Side-chain requirements of a nanobody directed at cobalt-precorrin 5A hydrolase

A helical phenylalanine marks the site examined here on cobalt-precorrin 5A hydrolase from Phyllobacteriaceae. Nearby lie a cluster of arginines and an isoleucine-rich strand. All structures and binding effects described were computed, and none was measured in a laboratory.

Target sequence, possibly a single domain: MIVAGIGSRKGVSREQVLGAINTALGVHDLDIARLDALATGKLKQHEDAIFQAGRQLRRAIIIVGDAELAEAGKRARTHSELSLEATGAPSLSEAAALAAAGPGSRLLGPRIVREAVTCAIAISGDKA

Starting nanobody: QVQLQESGGGLVMTGGSLRLSCAVSGRISDAMLVAWFRQAPGKEREFVSGMWWGSGITYSADSVKDRFTISRDKTKNTVYLQMNSLKPEDTAVYYCAASSELYDRYGYNADDFDYWGQGTQVTVSS

Backbone model:
């Protein structure tokens, strides 16, 4: 399972979210067909652009709760004081991707930042 | 495509426990949400608890979050609802539901689910 975790400022557009996803996939030489789901934190559950992007891509959106973000955030590669204060996780996009890809998941790299959107790619682990 | 069959309902005393099962036949994907809904007489179906099949991330309604636990066994294609500390207000028909097309914020409205079981009655007596 390959998951794109999404963080953003308020009021971003669907096109900004799609652009960040495409950039992150491109960094890792992944086709969109390899992407199984999007993820974001509960704080972003009202950010329409994220859900509009998921609808356009036909990818489910996994909402990650604050406790799960904080736990997964221990494995984040990027530290953001804004994210930490708002969610308890140092990188919302990295933490959401890790949590939604399940236990034993790993990041393919640090988040990318594009036009006020962050995106990180996580892959599920093979081991129980 | 996907068929759902609930079991484990019955009559139980207040404070008791039940475990509901939902057997899934057909193709289940990691990006599918499997959920329990319930419907009390004269009320609409309400979300109880749900789980993303692949990630294992769960959601529960506030009224049950401390008493009910959703789980799964991937080898049996089965989802469970462990219901503890049951109260008379938990009396309802419990339905298993599934969706692969949840693009909305919660997707916990009954209208967002494409596959439904027939339901199993849970009755909690004083």
């Amino acid at each position: 399972m390959i998951v794109a975790g999404i963080g953003s400022r308020k009021g971003v557009s669907r096109e900004q979210v799609l652009g960040a996803i495409n950039t992150a996939l491109g960094v890792h030489d992944l086709d969109i067909a390899r992407l199984d789901a999007l993820a974001t934190g509960k704080l972003k559950q009202h950010e329409d652009a994220i859900f509009q992007a998921g609808r356009q891509l036909r990818r489910a959106i996994i909402i990650v709760g604050d406790a799960e973000l904080a736990e997964a955030g221990k494995r984040a590669r990027t530290h953001s004081e804004l994210s930490l204060e708002a969610t308890g996780a140092p990188s919302l996009s990295e933490a959401a991707a890790l949590a939604a890809a399940g236990p034993g998941s790993r990041l393919l790299g640090p988040r990318i930042v594009r036009e006020a959107v962050t995106c990180a790619i996580a892959i599920s682990g093979d081991k129980a | 495509q996907v068929q759902l069959q609930e079991s484990g309902g019955g009559l139980v005393m207040t404070g008791g426990s039940l475990r509901l099962s939902c057997a899934v036949s057909g193709r289940i994907s990691d990006a599918m949400l499997v959920a329990w809904f319930r419907q009390a007489p004269g009320k609409e179906r309400e979300f109880v608890s749900g789980m993303w099949w692949g990630s294992g991330i769960t959601y529960s309604a506030d009224s049950v979050k401390d008493r009910f636990t959703i789980s799964r066994d991937k080898t049996k294609n089965t989802v469970y609802l462990q219901m503890n500390s049951l109260k008379p207000e938990d009396t309802a028909v419990y339905y298993c539901a599934a969706s692969s097309e949840l693009y909305d914020r919660y997707g916990y409205n009954a209208d967002d689910f494409d596959y439904w079981g027939q339901g199993t009655q849970v009755t909690v007596s004083s």

Residues are numbered sequentially along each chain, not by an antibody convention. Every edit was made in the binder, and each variant was built from and compared with the best design so far.

(1) L102F/Y103R altered CDR3, where Leu102 formed a backbone-to-backbone hydrogen bond with target Ile61 and Tyr103 lay against target Arg55, Arg58, Arg59 and Ala60. The variant ranked far lower. Phe102 rested on Arg58 and Arg59 without the backbone bond, and Arg103 found no stable partner, suggesting that the loop had slipped from the strand.

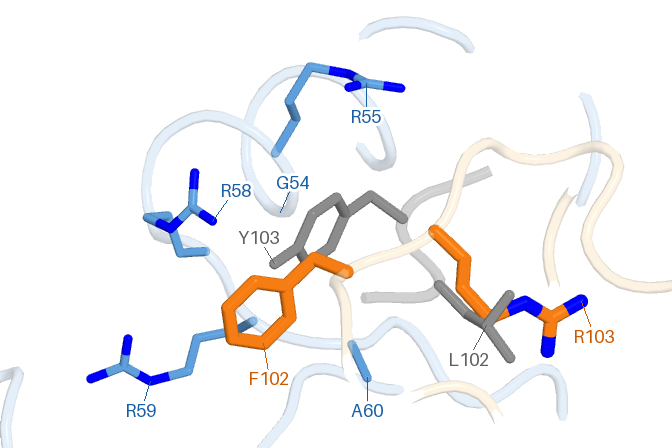
L102F/Y103R beside target Arg55, Arg58 and Arg59, with old side chains gray, new ones orange and target residues blue. In every panel, a dashed line is a polar contact in that particular model; only those that persist from model to model count as bonds in the text.

(2) S55N/Y103R/Y106L replaced Tyr103 together with CDR2 Ser55, which touched target Ala100, and CDR3 Tyr106, which grazed target Gln45. Predicted binding was greatly reduced. No reliable placement of the binder emerged, leaving the cause unresolved.

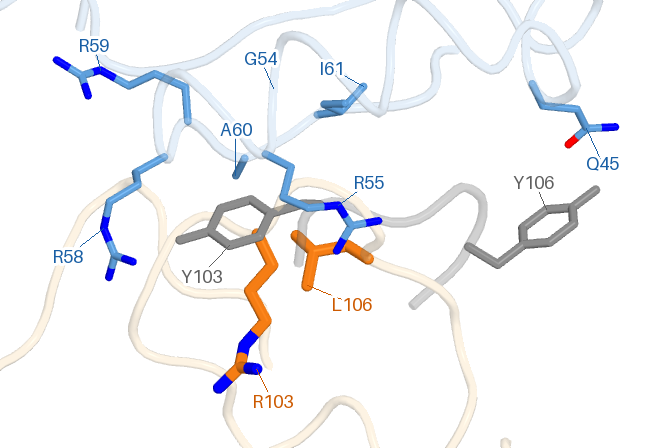
Y103R/Y106L, overlaid on the earlier design's pose, near target Gln45, Arg55 and Arg59.

(3) S100A/Y103R again removed Tyr103 from the target's arginine cluster, and changed CDR3 Ser100, which had no persistent contact. This variant also ranked much lower, with an uncertain binding mode. The recurrence of Y103R suggested that it was poorly tolerated in the starting loop, although it was never tested alone.

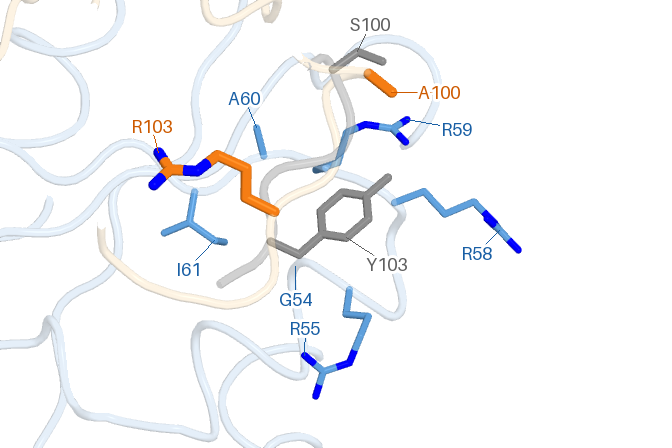
S100A/Y103R near target Arg55, Arg58 and Arg59.

(4) S55N/L102H put larger or more polar groups in place of Ser55, against target Ala100, and Leu102, bonded to the backbone of target Ile61. The pair was predicted to weaken binding severely. The complex could not be modelled with confidence, so neither edit could be singled out.

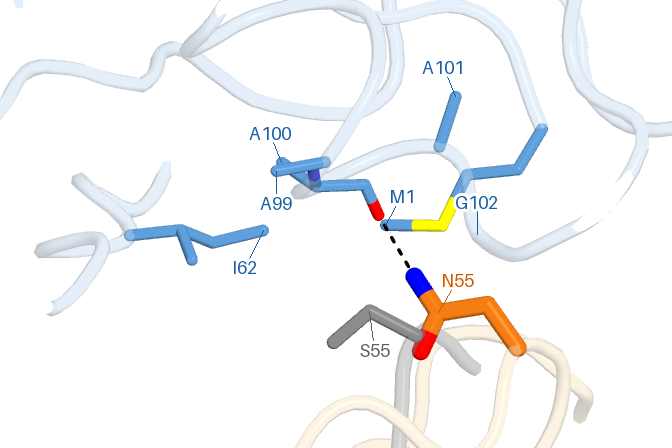
S55N near target Ala99 and Ala100.

(5) D104S/R105G removed adjacent charges from CDR3. Asp104 formed a salt bridge with target Arg55. Arg105 formed one with target Asp48, hydrogen-bonded to the backbone of Gln45, and lay against Gln45, His46 and Phe51. Predicted binding fell sharply, and no dependable pose remained. Arg105 was plausibly the greater loss, since glycine offers neither its charge nor its long packing surface.

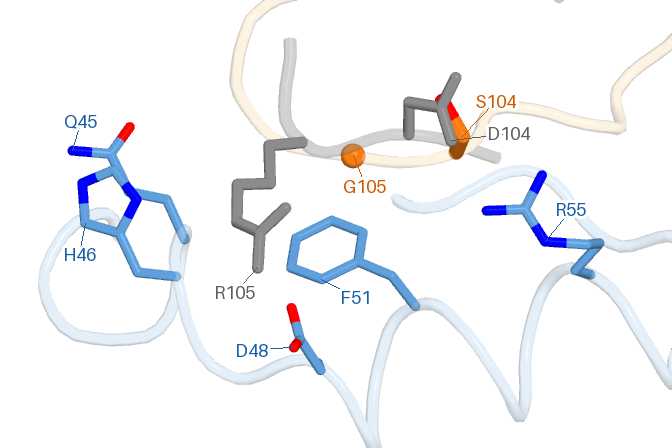
D104S/R105G near target Asp48, Phe51 and Arg55.

(6) Y106G/G107D changed Tyr106, only lightly in contact with target Gln45, and Gly107, which had no stable contact. The variant ranked higher and became the best design so far. Gly106 merely brushed target Ile63 and Asp107 stayed unengaged, but Tyr103 gained packing against target Gly54, and Arg105 against target Asp48. Moving the flexible glycine may have let CDR3 settle more closely on the helix.

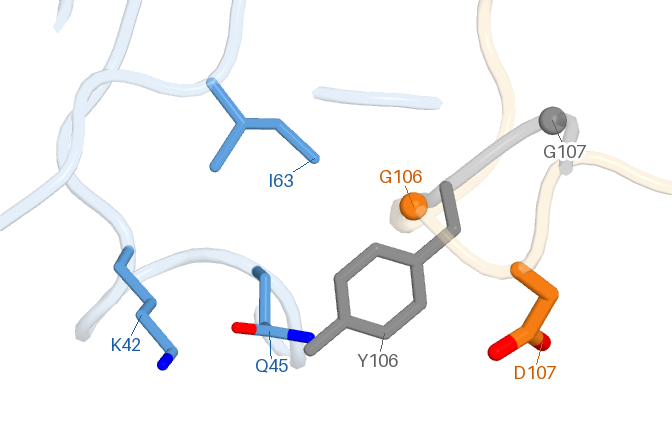
Y106G/G107D near target Lys42, Gln45 and Ile63.

(7) E101N/D104G neutralized two CDR3 acids. Glu101 formed a salt bridge with target Arg58, whereas Asp104 by now only skimmed target Phe51 and Ile63. Predicted binding was improved, and both edits were carried forward. Asn101 had no lasting contact, and Gly104 lightly touched target Phe51 and Ile61. Tyr103 regained packing on target Ala60, while Arg105 lost a hydrogen bond to the backbone of target His46. The contacts did not readily explain the gain, though sparing a charge beside the hydrophobic patch may have helped.

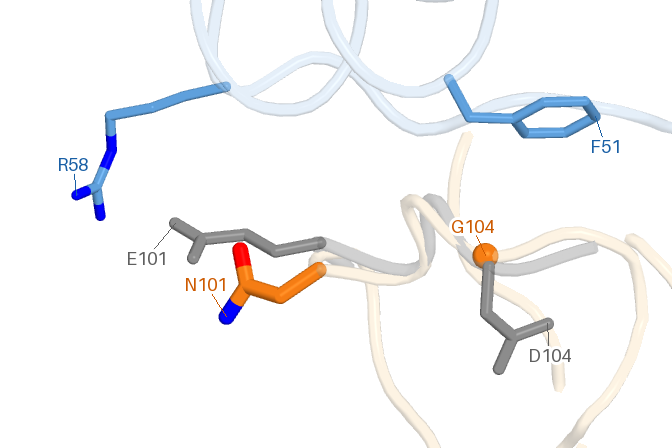
E101N/D104G near target Phe51 and Arg58.

(8) A31F/Y59F/R105N involved all three binding loops. CDR1 Ala31 grazed target Met1, Asp36 and Ala60; CDR2 Tyr59 packed against target Ile63 and hydrogen-bonded to its backbone; and Arg105 engaged target Gln45, Asp48 and Phe51. The variant ranked far lower and could not be placed reliably. Phenylalanine lacks the tyrosine hydroxyl, asparagine cannot form a salt bridge, and Phe31 added bulk, so any of them could have contributed.

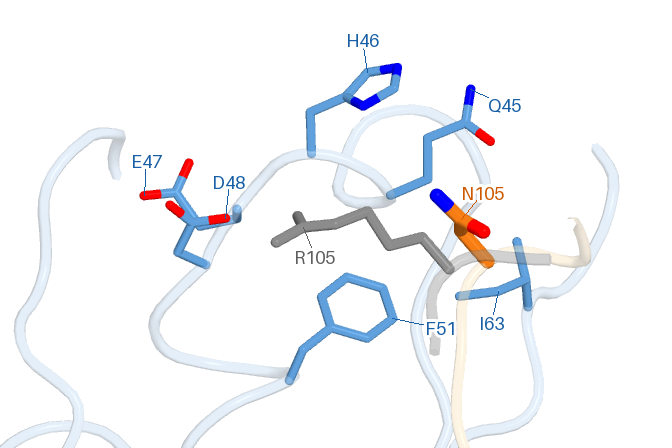
R105N near target Gln45, Asp48 and Phe51.

(9) D30F/S55T/L102Y enlarged CDR1 Asp30, which rested on target Met1, along with Ser55, against target Ala100, and Leu102, paired with target Ile61. A large reduction in binding was predicted. With the pose uncertain, the reason was unclear, although Ser55 may have had little room to grow.

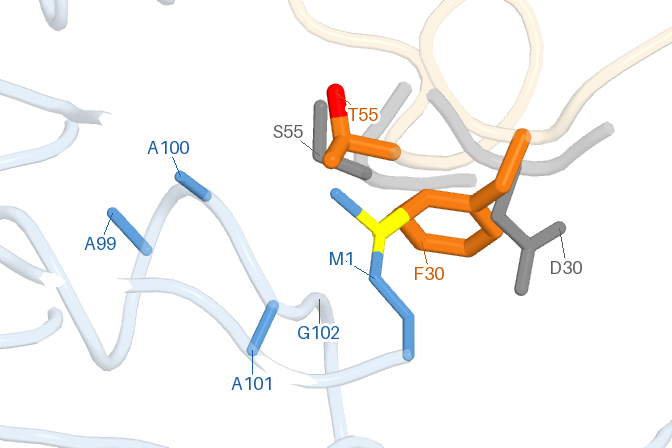
D30F/S55T near target Met1 and Ala100.

(10) I57T/L102F changed CDR2 Ile57, packed against target Val64 and Ala99, and Leu102 at its backbone bond with target Ile61. The variant ranked much lower and yielded no trustworthy pose. A smaller, polar threonine would probably cover that nonpolar surface less well, but its effect was not isolated.

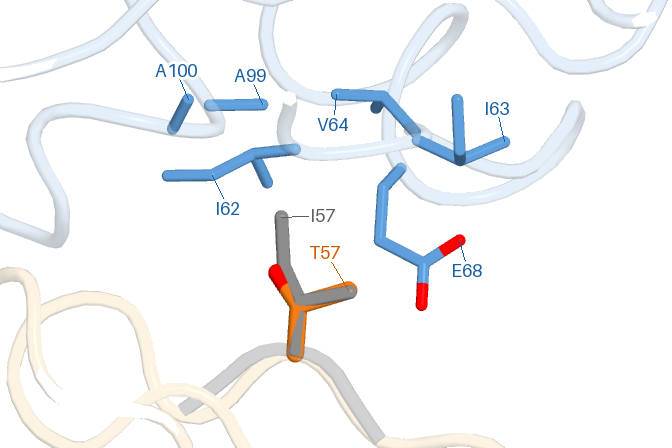
I57T, overlaid on the earlier design's pose, near target Val64 and Ala99.

(11) V34M/L102F/Y103R replaced CDR1 Val34, which had no stable contact, Leu102, still bonded to target Ile61, and Tyr103, lying on target Gly54, Arg55, Arg58, Arg59 and Ala60. The combination was predicted to strengthen binding and became the best design so far. Met34 remained away from the target, and Phe102 kept the backbone bond. Arg103 packed along target Gly54, Arg55, Arg59, Ala60 and Ile61 and hydrogen-bonded to the backbone of Arg59, showing how an arginine can fit among like charges. Binder Trp52 also reached target Ile61, although Arg105 lost its bond to target Gln45 and approached the positive Arg55. Because L102F/Y103R had ranked far lower in variant 1, its value evidently depended on Met34, the earlier CDR3 edits, or both.

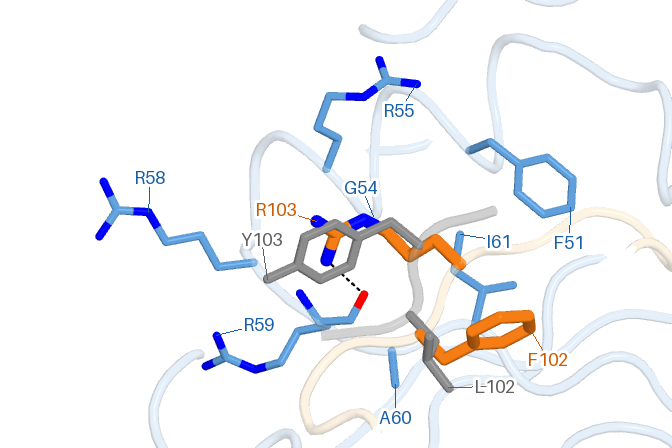
L102F/Y103R near target Gly54, Arg55, Arg59 and Ile61.

(12) W52F/F102N/R105H shortened CDR2 Trp52, which covered target Ala60, Ile61 and Ile62; Phe102, bonded to target Ile61; and Arg105, which engaged target Gln45, Asp48 and Phe51. Predicted binding dropped steeply. Phe52 retained only Ile62, Asn102 lost the backbone bond, and His105 kept Phe51 without the salt bridge. Ile57 also left target Ala99, and Arg103 lost its hydrogen bond. The smaller side chains apparently loosened the whole interface.

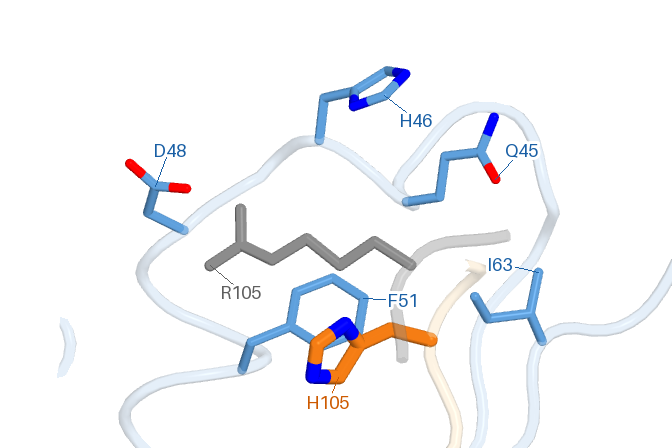
R105H near target Gln45, Asp48 and Phe51.

(13) N101D/G104L altered two marginal contacts: Asn101 brushed target Arg58, Arg59 and Ala60, and Gly104 brushed target Phe51 and Ile63. The variant ranked far lower. Asp101 formed no salt bridge, and Leu104 only grazed Phe51. Phe102 traded its backbone bond for packing on the target's arginines, much as in variant 1, while Trp52 lost target Ile61 and Arg103 lost target Gly54. The edits probably distorted CDR3.

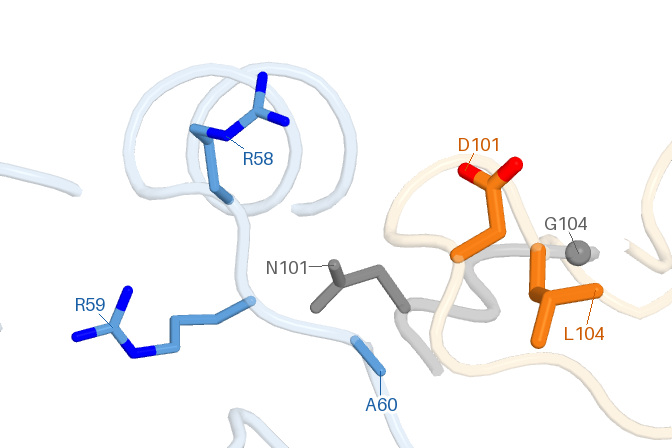
N101D/G104L near target Arg58, Arg59 and Ala60.

(14) D30N/A31V/R103N changed Asp30, on target Met1; Ala31, lightly touching target Met1, Asp36, Ala37 and Ala60; and Arg103, stretched between the target's helix and strand. Binding was predicted to be much weaker, and no convincing pose was obtained. Asparagine was probably too short to replace Arg103, though the CDR1 edits may have shared responsibility.

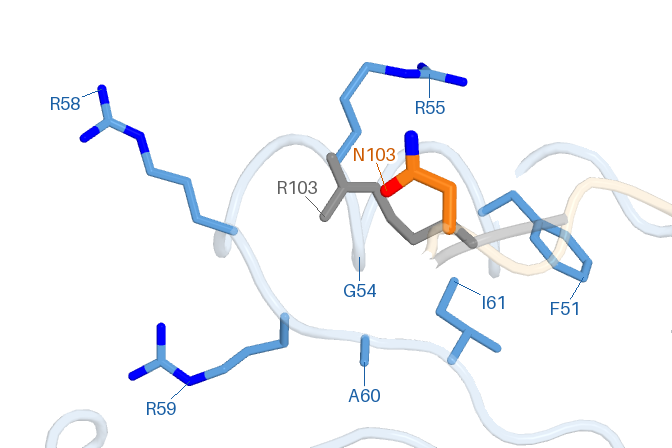
R103N, overlaid on the earlier design's pose, near target Gly54, Arg55 and Arg59.

(15) N101G/R103Y replaced Asn101, at the fringe of target Arg58 to Ala60, and Arg103, hydrogen-bonded to the backbone of target Arg59. The variant ranked much lower. Gly101 made no stable contact. Tyr103 packed on target Arg55, Arg58 and Arg59 but lacked the hydrogen bond and the contacts with Gly54, Ala60 and Ile61, while Arg105 left target Gln45. Tyrosine seemed less suited to this remodelled loop, although Gly101 may also have unsettled it.

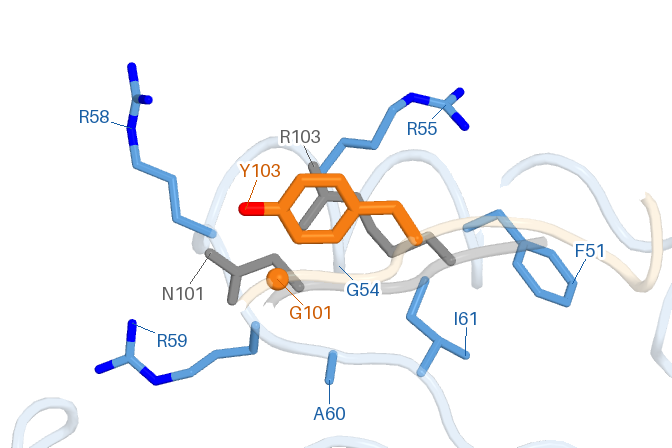
N101G/R103Y near target Arg55, Arg58 and Arg59.

The best design overall was variant 11, carrying V34M/E101N/L102F/Y103R/D104G/Y106G/G107D. It ranked far higher than the starting nanobody, and its interface was predicted with confidence.

Final sequence: QVQLQESGGGLVMTGGSLRLSCAVSGRISDAMLMAWFRQAPGKEREFVSGMWWGSGITYSADSVKDRFTISRDKTKNTVYLQMNSLKPEDTAVYYCAASSNFRGRGDYNADDFDYWGQGTQVTVSS

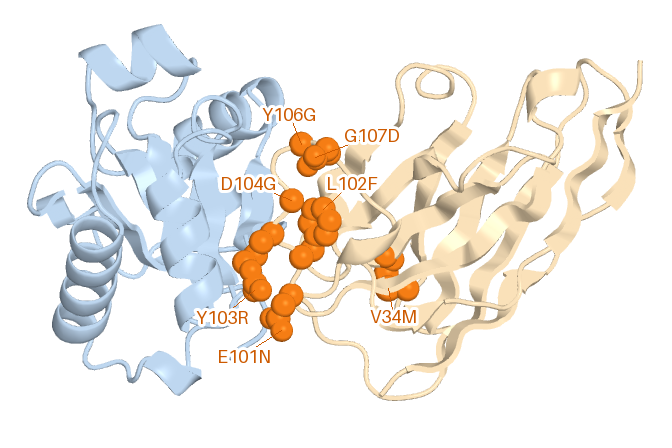
The final complex, with the target pale blue, the binder pale orange and the side chains that differ from the start as orange spheres.

The predictions favored a CDR3 anchored to both strand and helix. Position 102 needed to keep its backbone bond to target Ile61, which leucine or, in the final background, phenylalanine allowed. Position 103 called for a large side chain along target Gly54 to Ala60: tyrosine initially, and arginine once the surrounding edits were present. Arg105 suited target Asp48 and Phe51 by combining charge with packing. In CDR2, the favored designs kept bulky Trp52 and hydrophobic Ile57 on the target's nonpolar strand, Tyr59 bonded to target Ile63, and small Ser55 against target Ala100, while CDR1 Asp30 rested on target Met1. Neutral Asn101 and glycines at 104 and 106 were favored in combination, and salt bridges to the target's arginines were dispensable. Although no edit was tested alone, the predictions argued against shortening residues 52, 57, 103 or 105, enlarging Ser55, or adding bulk or charge that might pull CDR3 off the strand.